Side-chain swaps in a minibinder against an archaeal SRP19

A protein surface made mostly of loops poses a mixed chemical problem, since a partner must accommodate nonpolar rings, charged side chains and exposed backbone groups within a small area. The site considered here lies on the signal recognition particle 19 kDa protein (SRP19) of a Thermoplasmatales archaeon, and its partner is a helical minibinder of 74 residues. All structures and binding effects below are computed estimates that await experimental confirmation.

Target sequence: MREEQRYVLWPVYFDRRATRKQGRRVAREQAVPNPRTDEVLRAARKAGLEAEKQEKAAYPGRWWQREGRILVETEQSKTDIIHAVAQHLAKSRES

Starting binder sequence: SLLRRFISLLYQVLDGKISFSEVERYFREVKNSLAPDKRKLLEIAVESGKEFYENEPREDFLMFANSALEKVMQ

This is the structural model for those sequences.
């Protein structure tokens, strides 16, 4: 029995060009180069997650880019949704 | 330098010695003395830093300050 939580997902979590120190949260082979915030949003929604985009939010490690972020409401753990989103994001790039 | 002073103020905020409003005041005071590219960069830093200071966990402000040191002083 898990309460619904609101999580922030940053595009950098899924960025193959980023090191883990820079913010990547999945293995490099599970990541994609230069993920855009709209792509992450679509991947989250394809994973069945209730998600919305927060447009001008800045990741603190890349604050000058103001790339935006994704807010997700879910009963799943943050780790589980990160991997689910990564899977759908990678799939979208294969086509 | 003006840029080094800006970074010093960020770390003073992180240490709890001053509020972020002191960073805002400093930027207003010196912005016209900055080269245009640095003025624009610091303007973004003040705007984003205020959001991290007011709305996010302390660890986000720490990451912001460290990355500002790298980005601003390059």
């Amino acid at each position: 029995m898990r309460e619904e939580q609101r999580y922030v997902l940053w595009p950098v979590y899924f960025d193959r060009r980023a090191t883990r120190k820079q913010g990547r949260r999945v293995a490099r082979e599970q990541a994609v180069p230069n993920p855009r915030t709209d792509e992450v949003l679509r991947a989250a929604r394809k994973a069945g997650l209730e998600a919305e985009k927060q447009e001008k939010a800045a990741y603190p490690g890349r604050w000058w880019q103001r790339e935006g972020r994704i807010l997700v409401e879910t009963e799943q753990s943050k780790t589980d949704i990160i991997h689910a989103v990564a899977q759908h994001l990678a799939k979208s790039r294969e086509s | 330098s003006l840029l080094r002073r800006f970074i010093s103020l960020l770390y003073q905020v992180l240490d709890g010695k001053i509020s972020f409003s002191e960073v805002e005041r400093y930027f207003r005071e010196v912005k016209n003395s900055l080269a245009p590219d640095k003025r624009k960069l610091l303007e973004i830093a003040v705007e984003s830093g205020k959001e991290f200071y007011e709305n996010e966990p302390r660890e986000d402000f720490l990451m912001f300050a460290n990355s500002a040191l790298e980005k601003v002083m390059q």

The binder's third and fourth helices face the target loop running from Ala57 to Trp64, with target Arg66 and Arg69 nearby. Each candidate is made from, and compared with, the best design so far, called the reference.

For the F52V candidate, the predicted verdict is an equivalent binder. Binder Phe52, in helix 3, rests against target Ala58, Pro60 and Trp63, whereas the smaller valine reaches only Pro60. The ring's additional nonpolar contacts appear dispensable in this setting, and the starting design remains the reference.

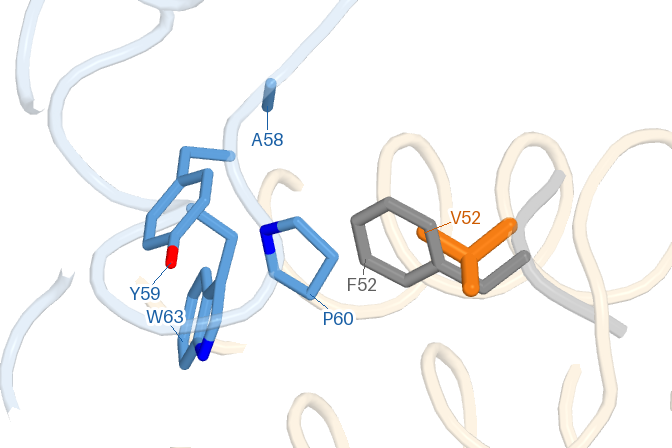
The F52V swap beside target Ala58, Tyr59, Pro60 and Trp63, with the old side chain gray, the new one orange and target residues blue. In every panel, a dashed line is a polar contact in that particular model; some don't hold up in repeat predictions, and the text doesn't count them.

For predicted binding to the target, E47K is inconsequential. Binder Glu47, in helix 3, forms a salt bridge with target Arg66, and lysine reverses the charge and finds no lasting partner. The bridge seems to contribute little, as is common when water competes for both ions. The swap is not kept.

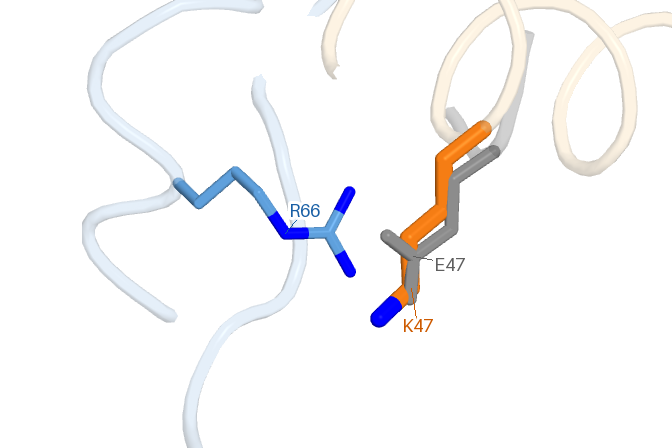
The E47K swap with target Arg66.

S48N leaves the design a stronger predicted binder. Binder Ser48, in helix 3, only grazes target Ala58, Trp63 and Arg66. The longer asparagine forms a hydrogen bond to the Trp63 backbone, which plausibly helps fix the loop against the helix and outweighs a lost contact between binder Ile44 and target Arg66. This candidate becomes the reference.

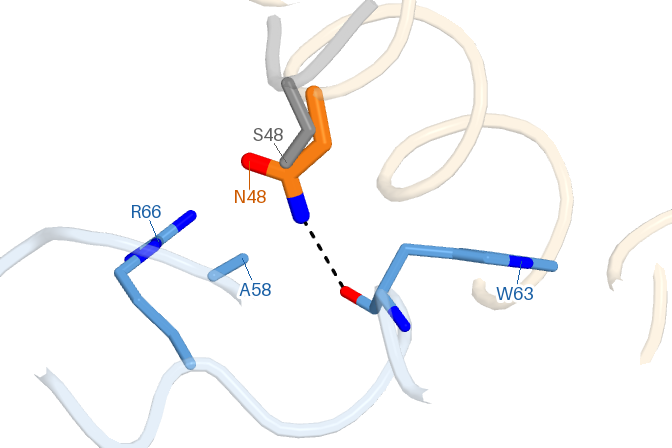
The S48N swap among target Ala58, Trp63 and Arg66.

Modelled next, E56Y looks like an upgrade. Binder Glu56, in the loop between helices 3 and 4, pairs with target Arg69 in the starting design but scarcely meets it in the reference. Tyrosine lays its ring against target Pro60 and hydrogen-bonds to Arg69, a combination that probably suits this partly nonpolar, partly charged spot. Binder Ser67 also shifts its backbone hydrogen bond from target Pro60 to Gly61. The new reference carries S48N+E56Y.

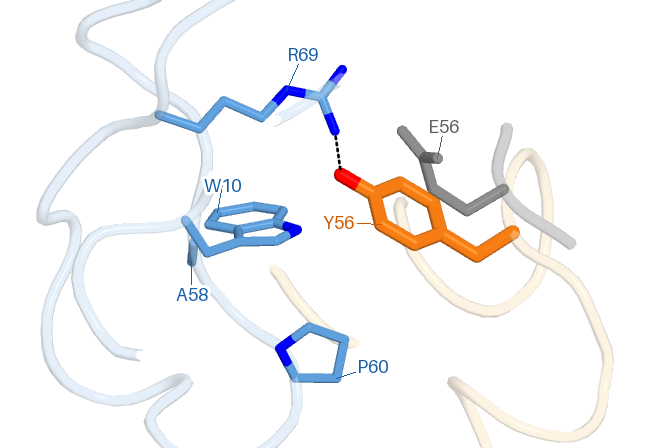
The E56Y swap among target Trp10, Ala58, Pro60 and Arg69.

The computed verdict on E47A is an equivalent binder. Alanine removes the salt bridge from binder position 47 to target Arg66 and supplies nothing in its place. Together with the lysine result, this suggests that the charge here matters little. The reference is unchanged.

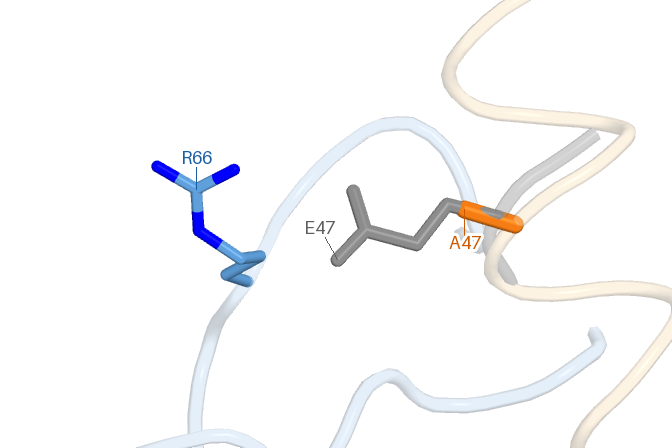
The E47A swap with target Arg66.

A45L has no appreciable effect on predicted binding. Alanine and leucine at this helix 3 position both touch target Trp63. Elsewhere, binder Phe64 gains contact with target Pro60 while binder Val72 loses Trp63, so the added bulk seems to redistribute the packing without improving it. Ala45 stays.

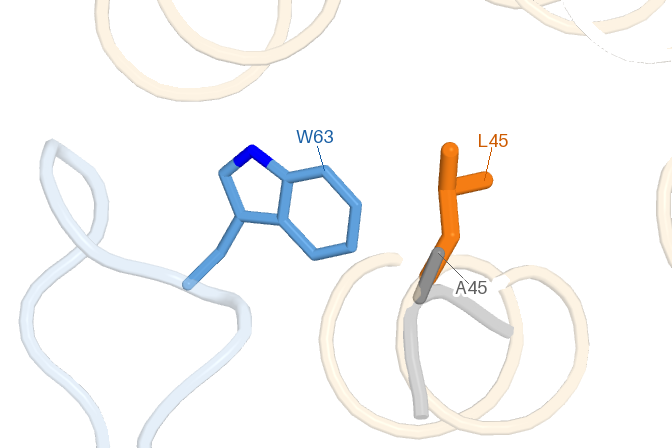
The A45L swap with target Trp63.

L41H+I44T+A45K leaves the design a far weaker predicted binder. In the reference, all three helix 3 residues offer hydrocarbon surface to target Trp63, and Ile44 also meets target Trp64. The candidate cannot be placed reliably on the target. Polar and charged groups probably make a poor lining for the indole ring, although no single swap can be blamed. None is kept.

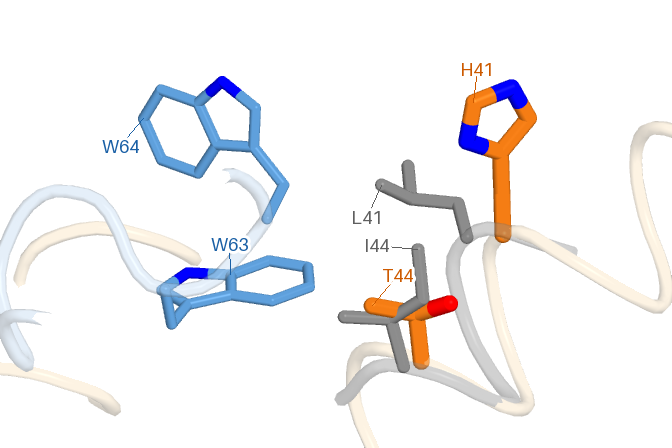
The I44T and L41H swaps near target Trp63 and Trp64, with the candidate laid onto the earlier design's pose.

In the model, Y56W looks like a large downgrade. Tryptophan at binder position 56 retains the contact with target Pro60 and adds one with target Trp10, but loses the hydrogen bond to Arg69. Extra aromatic surface apparently cannot replace the tyrosine hydroxyl, and the larger ring may also fit less well. Tyr56 is retained.

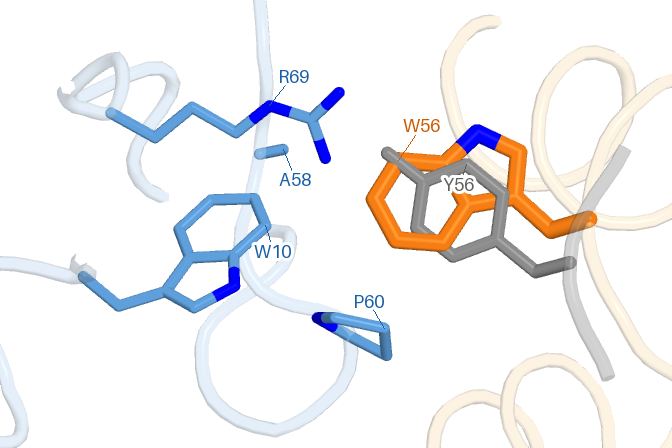
The Y56W swap among target Trp10, Ala58, Pro60 and Arg69.

For S67Y, the predicted verdict is a severely impaired binder. Binder Ser67, in helix 4, sits against target Gly61 and hydrogen-bonds both to its backbone and to Trp63. Tyrosine touches target Gly61 and Trp64 but makes neither bond. The likely explanation is that only a short side chain can hold a hydroxyl this close to the loop. Serine stays.

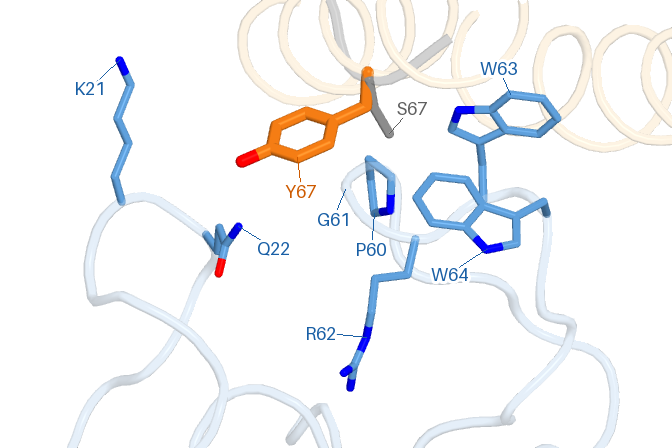
The S67Y swap near target Gly61, Trp63 and Trp64.

For predicted binding, L41Y+N48T+K71M is very harmful. The swaps alter binder Leu41, which touches target Trp63, Asn48, which bonds to that residue's backbone, and Lys71 in helix 4, which lies along target Trp63 and Trp64. No dependable binding arrangement emerges. Threonine may be too short to replace asparagine, but its effect cannot be separated from the others. The candidate is dropped.

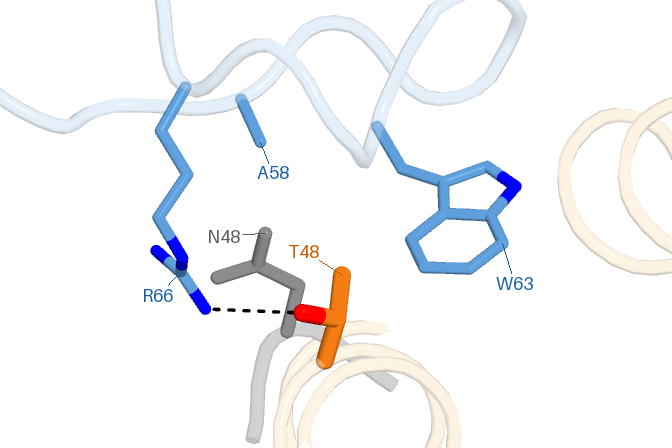
The N48T swap among target Ala58, Trp63 and Arg66.

L41H+F52M+D60E is expected to leave the binder far weaker. In the reference, binder Leu41 meets target Trp63, Phe52 spans Ala58, Pro60 and Trp63, and Asp60 in helix 4 touches Pro60. The candidate's position on the target is uncertain. Every set that replaces Leu41 has fared badly, which casts suspicion on that change without isolating it. The reference stands.

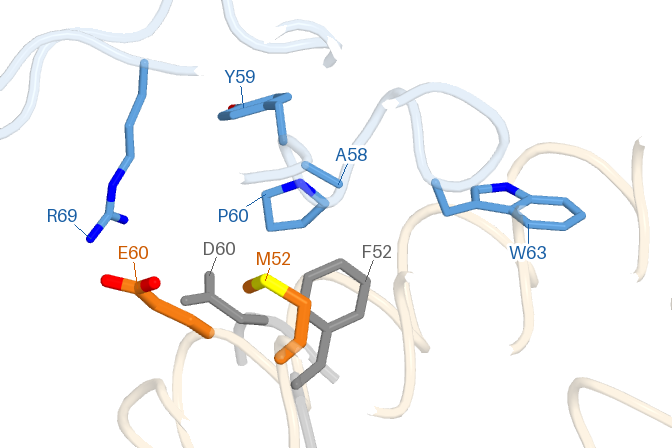
The F52M and D60E swaps near target Ala58, Tyr59, Pro60, Trp63 and Arg69.

On computation, A45W+M63V+F64V looks like a major downgrade. Binder Ala45 and Phe64 ordinarily flank target Trp63, while Met63 covers target Tyr59, Pro60 and Gly61. The candidate yields no trustworthy complex. A bulky addition to helix 3 and two shorter, branched residues in helix 4 could each distort the binding surface. None is carried forward.

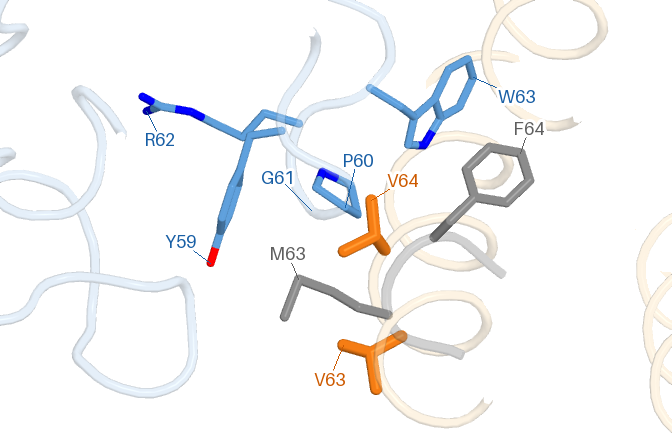
The M63V and F64V swaps near target Tyr59, Pro60, Gly61, Arg62 and Trp63, with the candidate laid onto the earlier design's pose.

The predicted verdict on F64M is a greatly impaired binder. Methionine keeps the contact that binder Phe64 makes with target Trp63 and adds Pro60, while binder Val72 loses touch with Trp63. These changes do not explain so large a decline. A rigid aromatic ring may support the indole, or the binder's own helices, better than a flexible chain. Phe64 is retained.

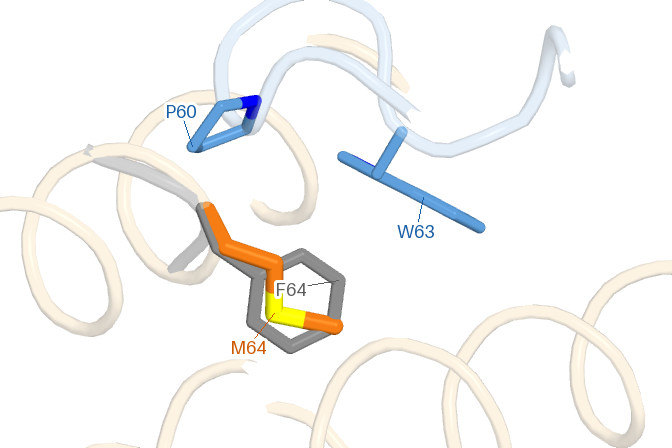
The F64M swap with target Pro60 and Trp63.

V72M is inconsequential for predicted binding. Valine and methionine at this position near the end of binder helix 4 both contact target Trp63. The longer chain finds no additional partner, which may be why it brings no gain. The reference keeps valine.

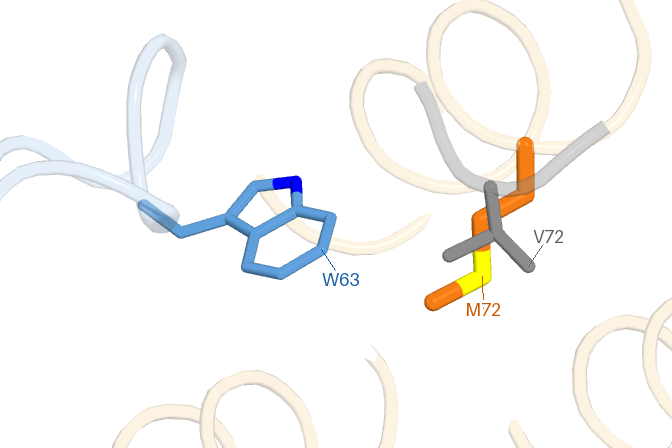
The V72M swap with target Trp63.

F64L leaves the design a much weaker predicted binder. Leucine replaces the helix 4 ring that meets target Trp63, and the candidate has no reliable docked arrangement. With methionine also faring badly, hydrophobicity alone seems insufficient, and the size or flatness of phenylalanine probably matters. The swap is rejected.

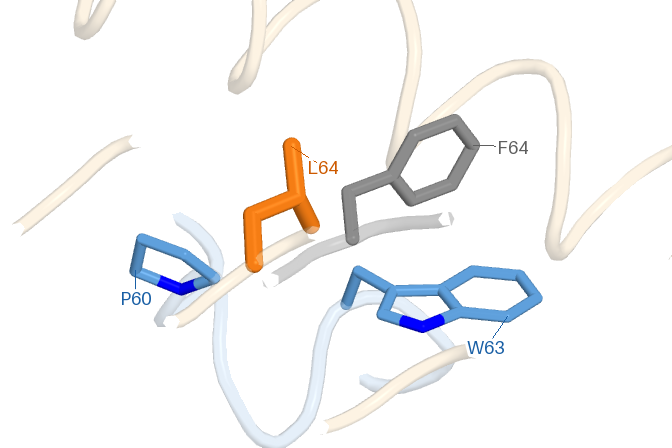
The F64L swap with target Pro60 and Trp63.

In the calculations, V72F looks neutral. Phenylalanine contacts target Trp63 just as binder Val72 does. This position appears to have room for nonpolar side chains of quite different shapes, without rewarding the larger ones. The reference is unchanged.

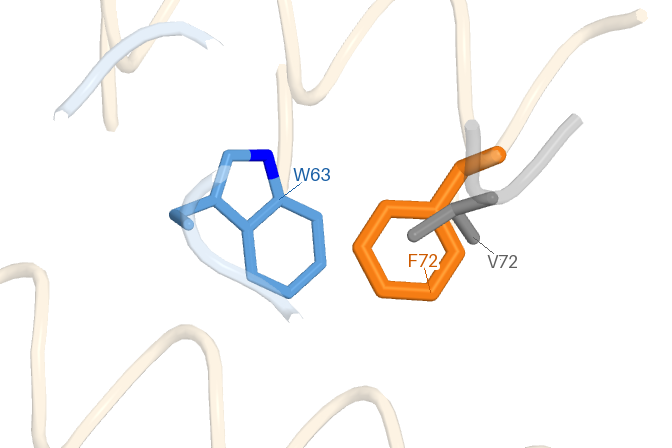
The V72F swap with target Trp63.

For N48L, the computed verdict is an impaired binder. Leucine resembles asparagine in size and touches target Ala58 and Trp63, but cannot hydrogen-bond to the Trp63 backbone. Binder Lys71 and Val72 also lose Trp63, while Ser67 moves its backbone bond from target Gly61 to Pro60 and gains contact with Trp64. The amide therefore seems to help position the loop, and Asn48 stays.

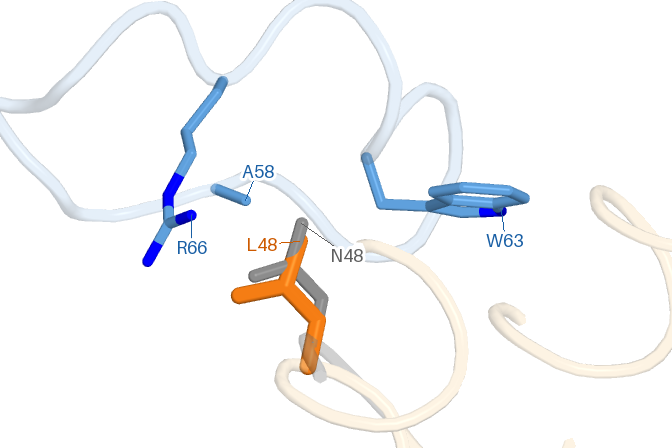
The N48L swap among target Ala58, Trp63 and Arg66.

For predicted binding, N32D+E47A+F52Y is beneficial. Binder position 32, in helix 2, has no sustained target contact before or after, and Ala47 gives up the salt bridge to target Arg66, a neutral change when made alone. Tyr52 preserves the ring contacts with target Ala58, Pro60 and Trp63 and adds a hydrogen bond to the Ala58 backbone. That bond is a plausible source of the gain, but neither F52Y nor N32D is examined alone. All three swaps enter the reference.

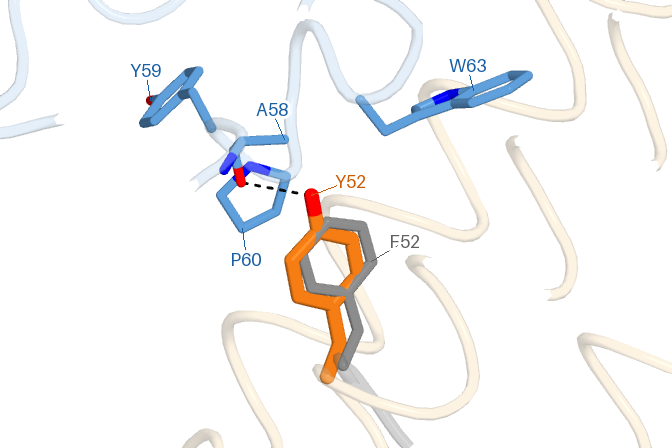
The F52Y swap among target Ala58, Tyr59, Pro60 and Trp63.

I44V leaves the design an equally good predicted binder. Valine is one carbon smaller than binder Ile44, in helix 3, and maintains its contact with target Trp63. The extra carbon appears unnecessary, and the reference keeps isoleucine.

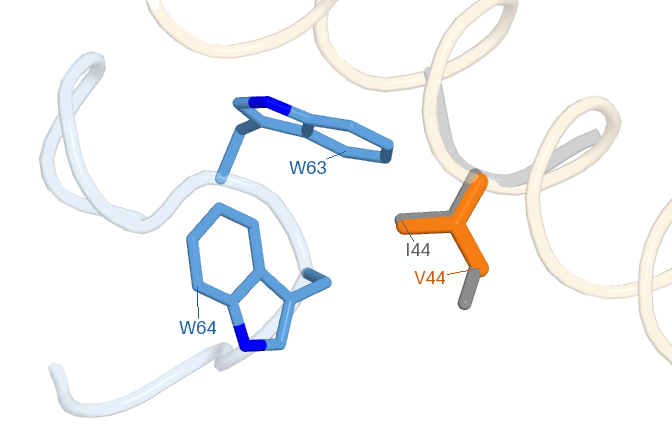
The I44V swap with target Trp63 and Trp64.

The best design overall carries N32D+E47A+S48N+F52Y+E56Y. It is predicted to bind far better than the starting design, and its interface is modelled with confidence.

Final binder sequence: SLLRRFISLLYQVLDGKISFSEVERYFREVKDSLAPDKRKLLEIAVANGKEYYENYPREDFLMFANSALEKVMQ

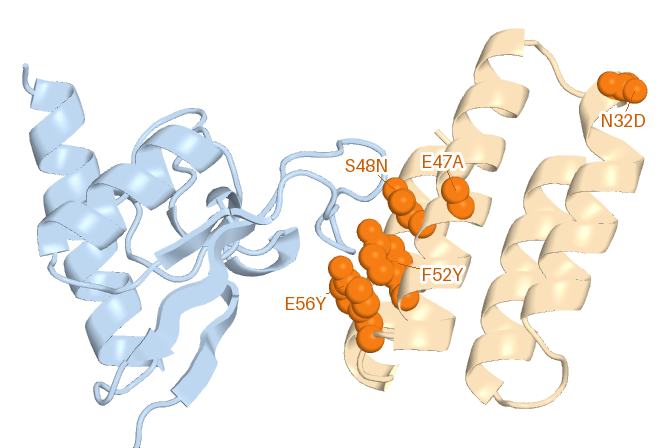
The final complex, with the target pale blue, the binder pale orange and side chains that differ from the start shown as orange spheres.

Against this target, the predictions favor a largely nonpolar enclosure for Trp63, formed by binder Leu41, Ile44, Ala45, Phe64, Ala68, Val72 and the long side chain of Lys71. Position 64 is particularly demanding and favors phenylalanine, whereas positions 44, 45 and 72 tolerate the individual nonpolar swaps tried. Binder Tyr52, Tyr56, Asp60 and Met63 cover target Pro60.

Around this packing, the predictions favor well-placed hydrogen bonds from uncharged side chains. Binder Asn48 reaches the backbone of target Trp63, the small Ser67 engages Gly61 and Trp63, and Tyr56 reaches Arg69. Tyr52 bonds to the Ala58 backbone, although its benefit is seen only in combination. The salt bridge to target Arg66 appears optional. The changes to avoid are aliphatic replacements at binder position 64, a bulky ring at 67, loss of the hydrogen-bonding group at 48 or 56, and several polar substitutions at once in the surface that encloses target Trp63.